Q: How does a small helical protein grip a surface where nonpolar side chains lie among charged groups and exposed backbone? That is the problem at this site on the bacterial ribonuclease VapC.

The target sequence is MIVDTSAIMAILLDEPERPSFVAMLAQTTLPRISAGSWIELAAVQGRGNRDFRHALERLVTEFGLRVEPVSTEQARIGAEAYRTYGQGSGHRARLNFGDCFAYALARESAEPLLFKGDDFGHTDVRAA

The starting minibinder is MNLKKLTDAEIGKEIFERAQRVAEAFGLSPDDKELVFRQFIKKYGRLNGFDPEEVYNAFKEKYA

Computed backbone of the complex, before any changes:
Amino acid sequence: MIVDTSAIMAILLDEPERPSFVAMLAQTTLPRISAGSWIELAAVQGRGNRDFRHALERLVTEFGLRVEPVSTEQARIGAEAYRTYGQGSGHRARLNFGDCFAYALARESAEPLLFKGDDFGHTDVRAA
Amino acid sequence: MNLKKLTDAEIGKEIFERAQRVAEAFGLSPDDKELVFRQFIKKYGRLNGFDPEEVYNAFKEKYA
């Protein structure tokens, strides 16, 4: 199972999806997040003037969340995804820059994606 | 988590303590904590080759 930034933020901000997302992380043998999505978490924290470093360490330690490198293949997949689904493409998905990292890892691994919101639901990725 | 040489009840206790740390960190309800506990038991049963139900029951019998 691949985890998008939006799912992590739902847990950190106590959104209604927190209990279900935490339970899905608990049952997953190897939950993984793109290094691109990990950097996006830092950018979102800085913009909100918030510090989630301790909570992120807890997610990593207790669930075994693994940060995955962005491969050349993932970069190719993500670039094509932004062209197809990106903002300004005219597509309903309207993926942003950060979304393309989670998309690329989910597509390369052929694993379902855990996310909040509607954007990925308009793509060819499987919902977790 | 190193479950080597533990009894089923001790395995259940280690997993319960993990679920308890998660529940405290994220303010989970008692029902959500119980769900997380059962999900961790299933996960570690797959990883370590134990029966999740036997570990759960052994924990409940000894520590509940």

A: It has to cover the nonpolar patches while finding partners for the polar groups it takes away from water. All structures here, and all verdicts on whether a change helps, hurts or leaves binding alone, are computed rather than measured. Each mutant is compared with the parent sequence, meaning the best design up to that point.

Q: What does Leu47→Asn do in the binder's second helix?

A: Predicted affinity falls sharply. Leu47 rests against target Thr29, and with asparagine the binder has no reliable placement. A polar amide is probably a poor substitute for that nonpolar contact.

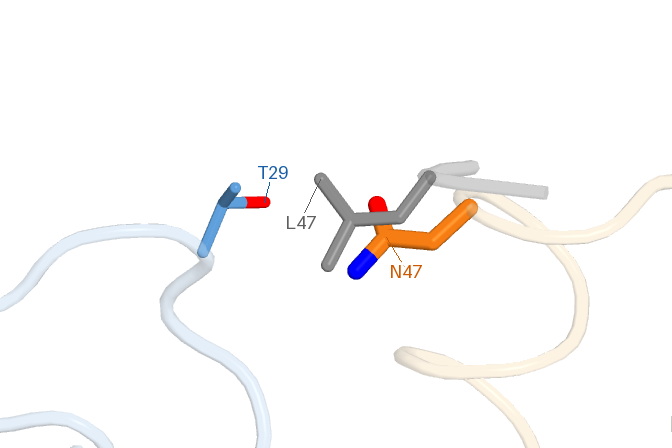
Leu47→Asn beside target Thr29, with the old side chain gray, the new one orange and the target's residues blue. These views use one predicted model apiece and draw its polar contacts as dashes; the text goes by what most predictions agree on, which may be fewer bonds.

Q: And Arg18→Lys/Lys43→Arg, in the first and second helices?

A: The modelled interaction gets stronger, and this becomes the parent sequence. Lys18 keeps the salt bridge and backbone hydrogen bond to target Glu62, but loses the bond to Thr61. Arg43 keeps lysine's bonds to the target backbone at Thr28 and Phe63, adds one at Thr29, and touches Ala26. Binder Val36 also meets target Ala23. Arginine's branched tip may suit this run of backbone carbonyls, though neither change can be credited alone.

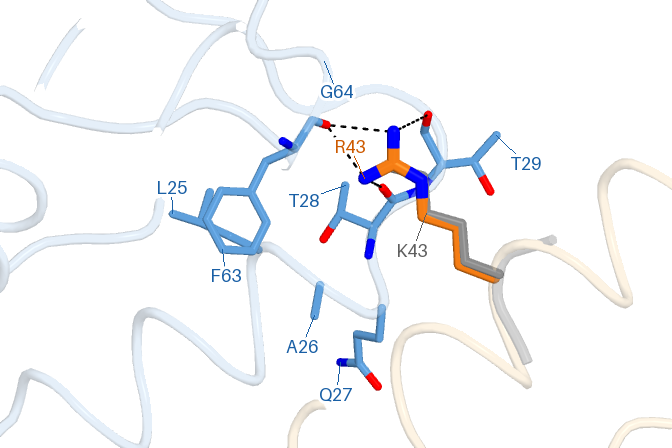
Lys43→Arg with target residues Leu25 to Thr29, Phe63 and Gly64.

Q: What about Phe40→Tyr in the second helix?

A: It is a far poorer predicted binder. Phe40 lies against target Ala26 and Phe63, whereas the mutant's position is uncertain. The added hydroxyl may lack room or a hydrogen-bond partner in this nonpolar patch.

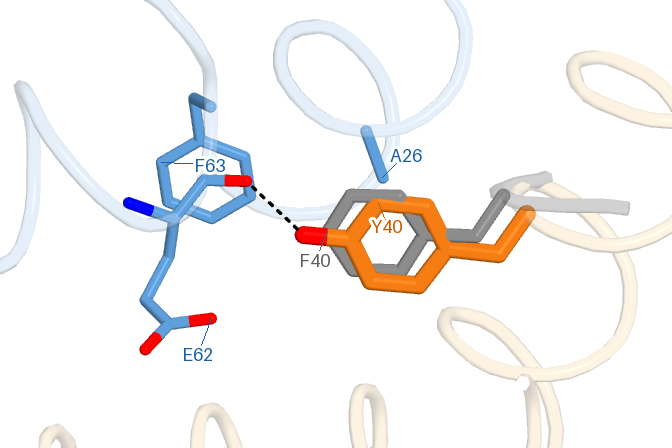
Phe40→Tyr with target Ala26, Glu62 and Phe63.

Q: How does Val22→Ile fare in the first helix?

A: Predicted affinity falls. Either side chain touches target Glu62 and Phe63, but binder Phe26 loses its packing against target Arg18, and binder Val36 leaves target Ala23. The extra carbon may nudge the surfaces apart.

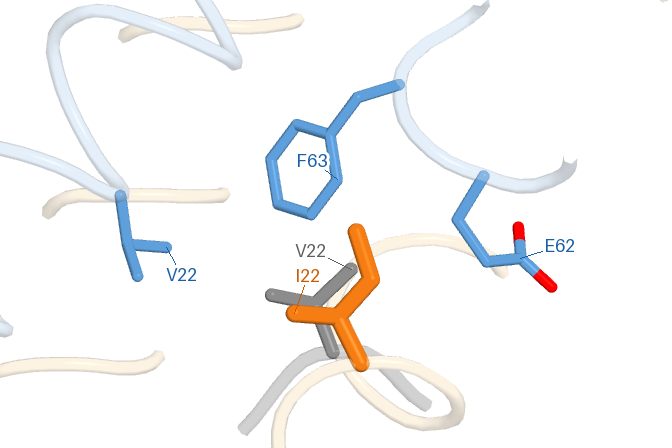
Binder Val22→Ile with the target's Val22, Glu62 and Phe63.

Q: What follows from Gln39→Asp in the second helix?

A: It is predicted to impair binding severely. Gln39 sits against target Ala23, Ala26 and Gln27, and no dependable complex emerges with aspartate. Holding a negative charge against those alanines, away from water, is probably costly.

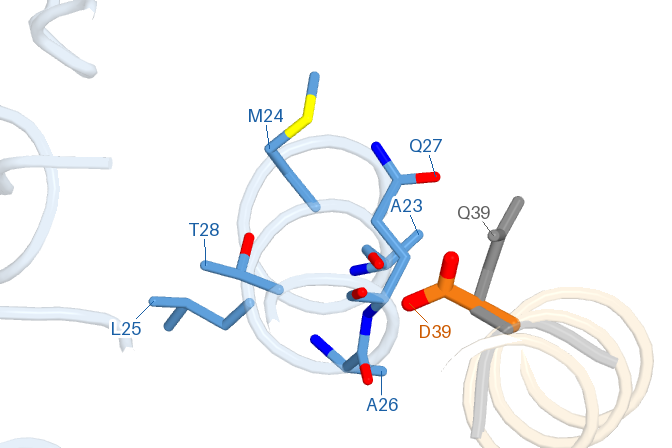
Gln39→Asp laid onto the earlier design's pose, with target residues Ala23 to Thr28.

Q: And Arg21→His in the first helix?

A: The modelled interaction gets much weaker. Arg21 forms a salt bridge with target Glu62, despite the nearby positive charge of target Arg58, while histidine only grazes the two. Binder Phe26 also loses packing against target Arg18, although binder Arg46 gains some against Gln27. The salt bridge seems worth more than any relief from repulsion.

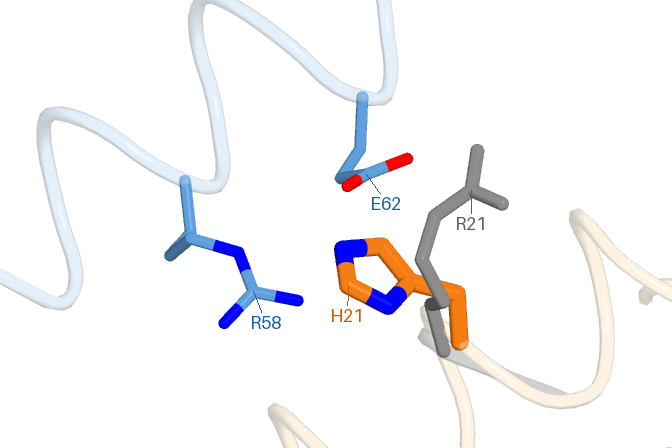
Arg21→His with target Arg58 and Glu62.

Q: What does Leu47→Arg do?

A: It is predicted to destabilize the complex greatly. Leucine's contact with target Thr29 gives way to an unresolved arrangement. Together with the asparagine result, this suggests that polar side chains, long or short, suit the spot poorly.

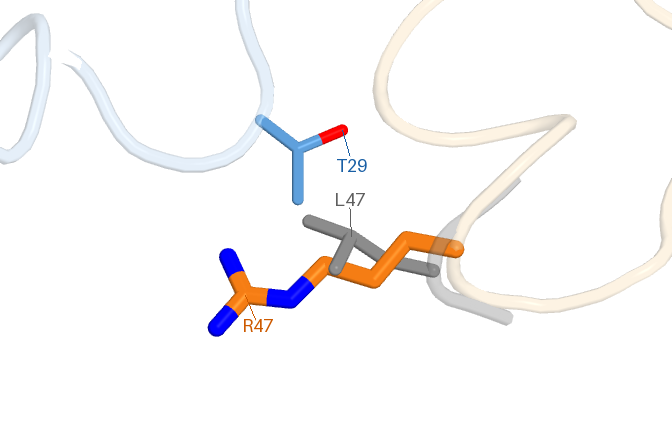
Leu47→Arg beside target Thr29.

Q: What about Arg43→Leu?

A: Predicted affinity drops steeply, and the binder cannot be placed with confidence. Leucine's side chain cannot donate arginine's hydrogen bonds to the target backbone at Thr28, Thr29 and Phe63, which probably removes an anchor.

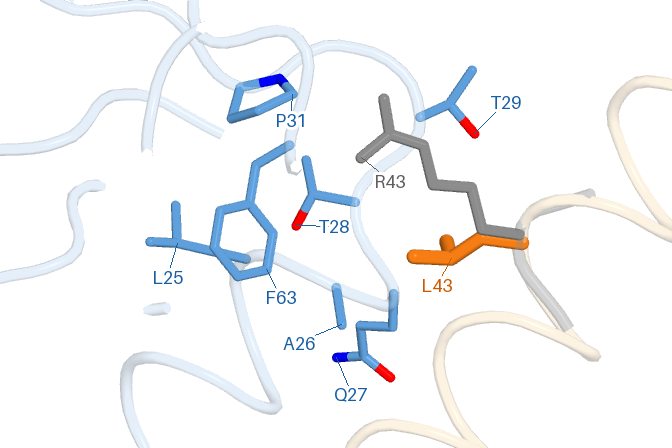
Arg43→Leu laid onto the earlier design's pose, with target residues Leu25 to Thr29, Pro31 and Phe63.

Q: How does Ala25→Leu fare in the first helix?

A: It is a better predicted binder, and the change is carried forward. Alanine scarcely reaches target Arg58, while leucine packs against it. Arginine has a hydrocarbon stem beneath its charged tip, which plausibly offers the longer side chain a nonpolar surface.

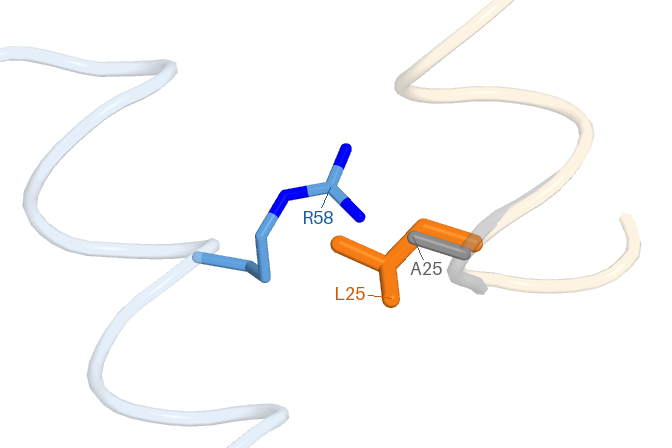
Ala25→Leu beside target Arg58.

Q: And Gln39→Ala?

A: Predicted affinity rises, so Ala39 joins the parent sequence. It keeps the contacts with target Ala23, Ala26 and Gln27, and binder Lys42 now meets Gln27 too. A methyl group may let the helices settle together without the charge that aspartate brings.

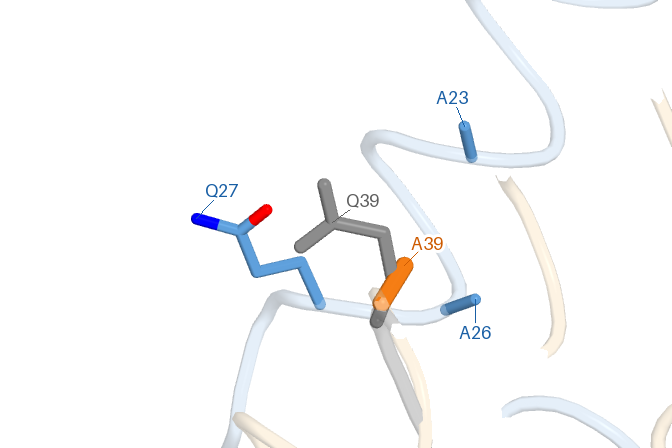
Gln39→Ala with target Ala23, Ala26 and Gln27.

Q: What happens with Phe40→Val/Leu47→Met?

A: The pair is predicted to impair binding heavily. In the parent sequence, Phe40 covers target Ala26 and Phe63 and Leu47 covers Thr29, but the mutant has no trustworthy docking. Valine may leave a gap where the ring sits, or flexible methionine may fit less well. Their effects cannot be separated.

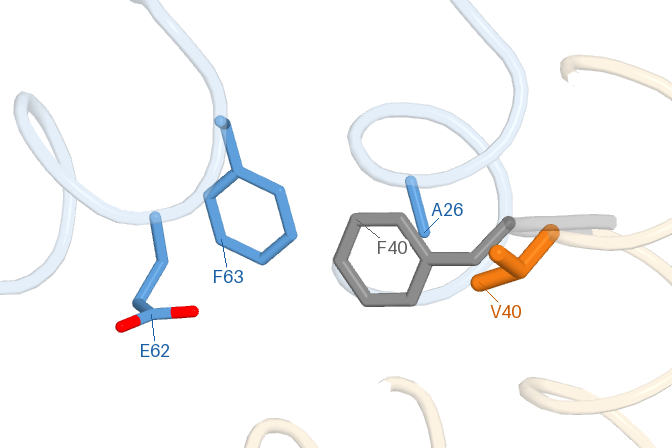
Phe40→Val with target Ala26, Glu62 and Phe63.

Q: What about Arg46→His in the second helix?

A: Predicted affinity is about the same, and the parent sequence stays. Arginine hydrogen-bonds to target Thr29 and the backbone of Gln27, whereas histidine simply leans on Thr29. Those bonds may add little, or the new packing may offset their loss.

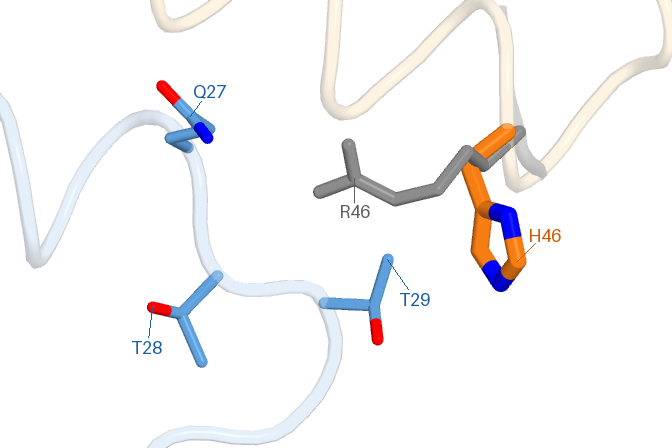
Arg46→His with target Gln27, Thr28 and Thr29.

Q: And Asp32→Leu/Lys42→Arg, both in the second helix?

A: The modelled interaction becomes far weaker. Leu32 touches target Pro19 as aspartate does, but Arg42 keeps little of lysine's contact with target Gln27. Packing also disappears between binder Lys18 and target Glu62, binder Leu28 and target Arg18, and binder Val36 and target Ala23. That suggests a shift across the interface, which either change could cause.

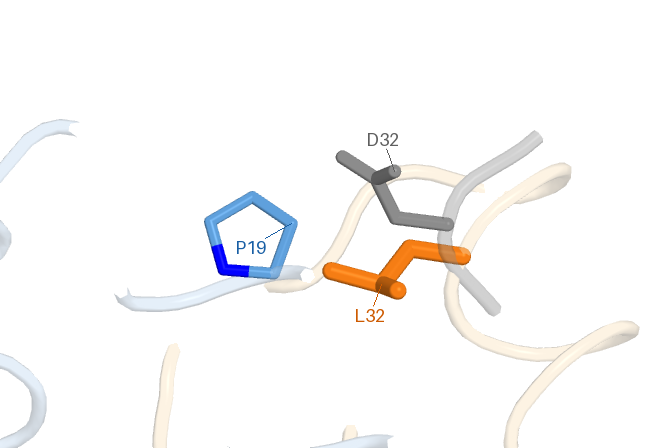
Asp32→Leu beside target Pro19.

Q: What does Leu35→Glu do in that same helix?

A: It leaves predicted binding essentially level and is not kept. Leu35 has no consistent target contact in this parent sequence, while glutamate touches target Ala23. The position probably lies at the rim, where a charge can stay in water.

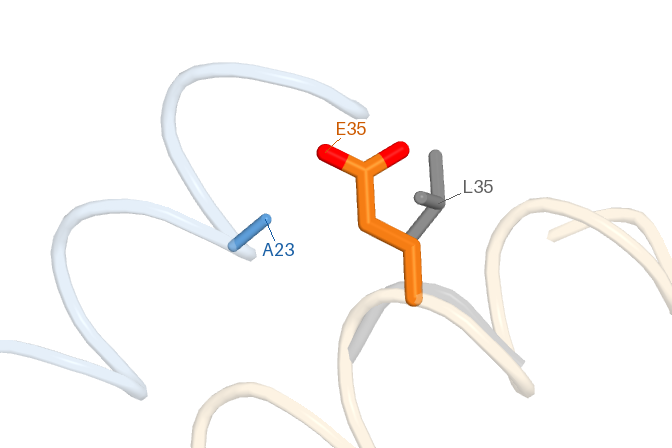
Leu35→Glu beside target Ala23.

Q: How does Arg21→His/Arg43→Trp fare?

A: It is a much poorer predicted binder, with no settled position on the target. In the parent sequence, Arg21 pairs with target Glu62, and Arg43 now bonds to the target backbone at Leu25, Thr28 and Phe63. Bulky tryptophan is unlikely to reproduce that network, but His21 alone is already very damaging in an earlier mutant, so tryptophan's share is unknown.

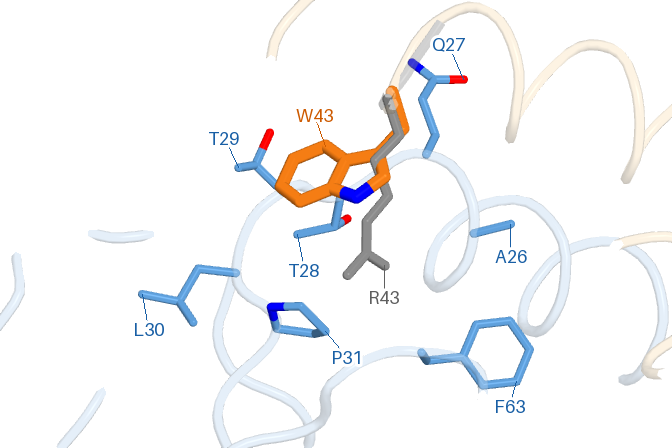
Arg43→Trp laid onto the earlier design's pose, with target residues Ala26 to Pro31 and Phe63.

Q: What about Leu3→Phe, in the loop near the binder's N-terminus?

A: The modelled interaction is about as strong as before, and leucine stays. Neither residue makes lasting contact with the target, which probably explains the indifference.

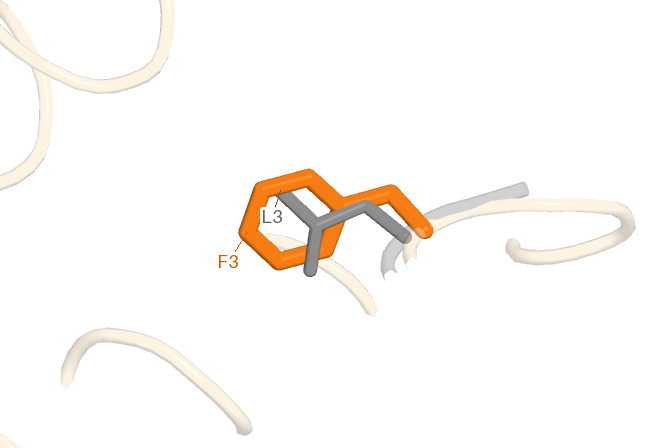
Leu3→Phe, with no target residue close enough to be drawn.

Q: And Ala39→Phe/Arg46→His?

A: This is predicted to destabilize the complex severely. Ala39 fits against target Ala23, Ala26 and Gln27, and Arg46 bonds to Gln27 and Thr29, but the mutant's contacts cannot be assigned reliably. Since His46 alone is roughly neutral, the likely cause is a phenyl ring too large for the space between the helices.

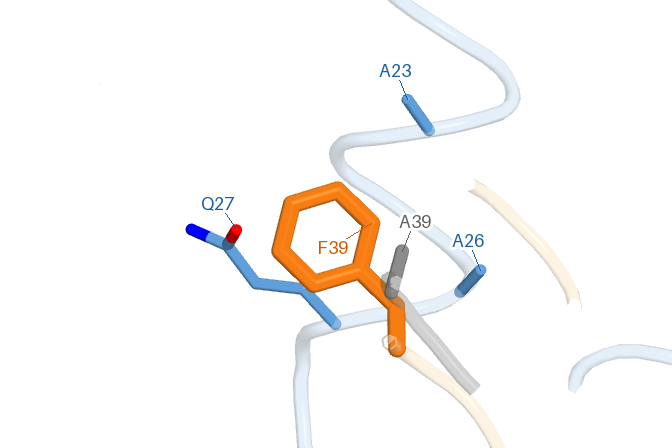
Ala39→Phe with target Ala23, Ala26 and Gln27.

Q: What does Arg43→Tyr do?

A: Predicted affinity falls a long way, and no convincing bound arrangement appears. A rigid ring with one hydroxyl probably cannot replace arginine's hydrogen bonds to the target backbone at Leu25, Thr28 and Phe63.

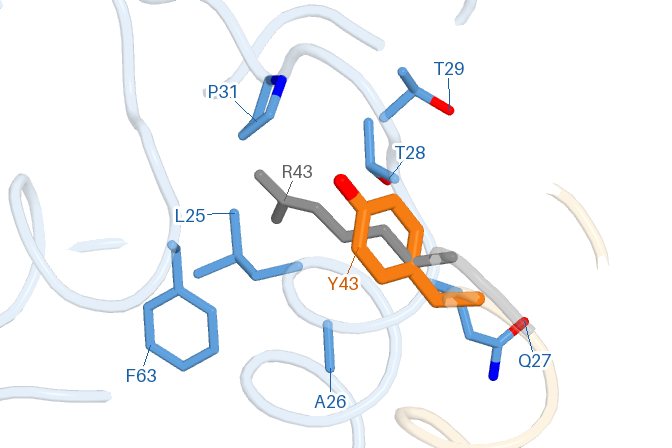
Arg43→Tyr with target residues Leu25 to Thr29, Pro31 and Phe63.

Q: Which design comes out best overall?

A: The one carrying Arg18→Lys/Ala25→Leu/Gln39→Ala/Lys43→Arg. It is a far better predicted binder than the start, and its interface is modelled with confidence.

Its sequence is MNLKKLTDAEIGKEIFEKAQRVAELFGLSPDDKELVFRAFIKRYGRLNGFDPEEVYNAFKEKYA

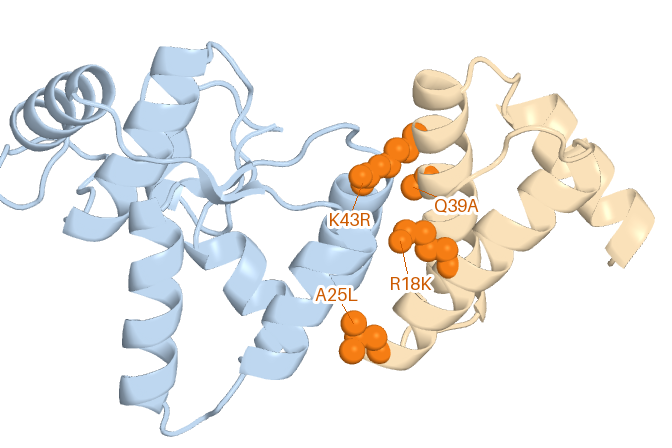
The whole final complex, with the target pale blue, the binder pale orange and the side chains that differ from the start as orange spheres.

Q: So what does this target want from a binder?

A: On the binder's first helix, the predictions favor positive side chains at 18 and 21 to pair with target Glu62, valine over isoleucine at 22, and leucine at 25 to reach target Arg58. Binder Phe26 nestles among target Ile11, Arg18, Val22, Leu59 and Phe63, though no mutant tests its importance.

On the second helix, they favor a small, uncharged residue at 39, phenylalanine at 40 against target Ala26 and Phe63, arginine at 43 to hydrogen-bond with the target backbone, and leucine at 47 against target Thr29. Binder positions 3, 35 and 46 each tolerate the one alternative tried.

The predictions argue against histidine at 21, aspartate or probably a bulky ring at 39, a hydroxyl on the ring at 40, leucine or tyrosine at 43, and polar residues at 47. They also disfavor changing Asp32 and Lys42 together to leucine and arginine.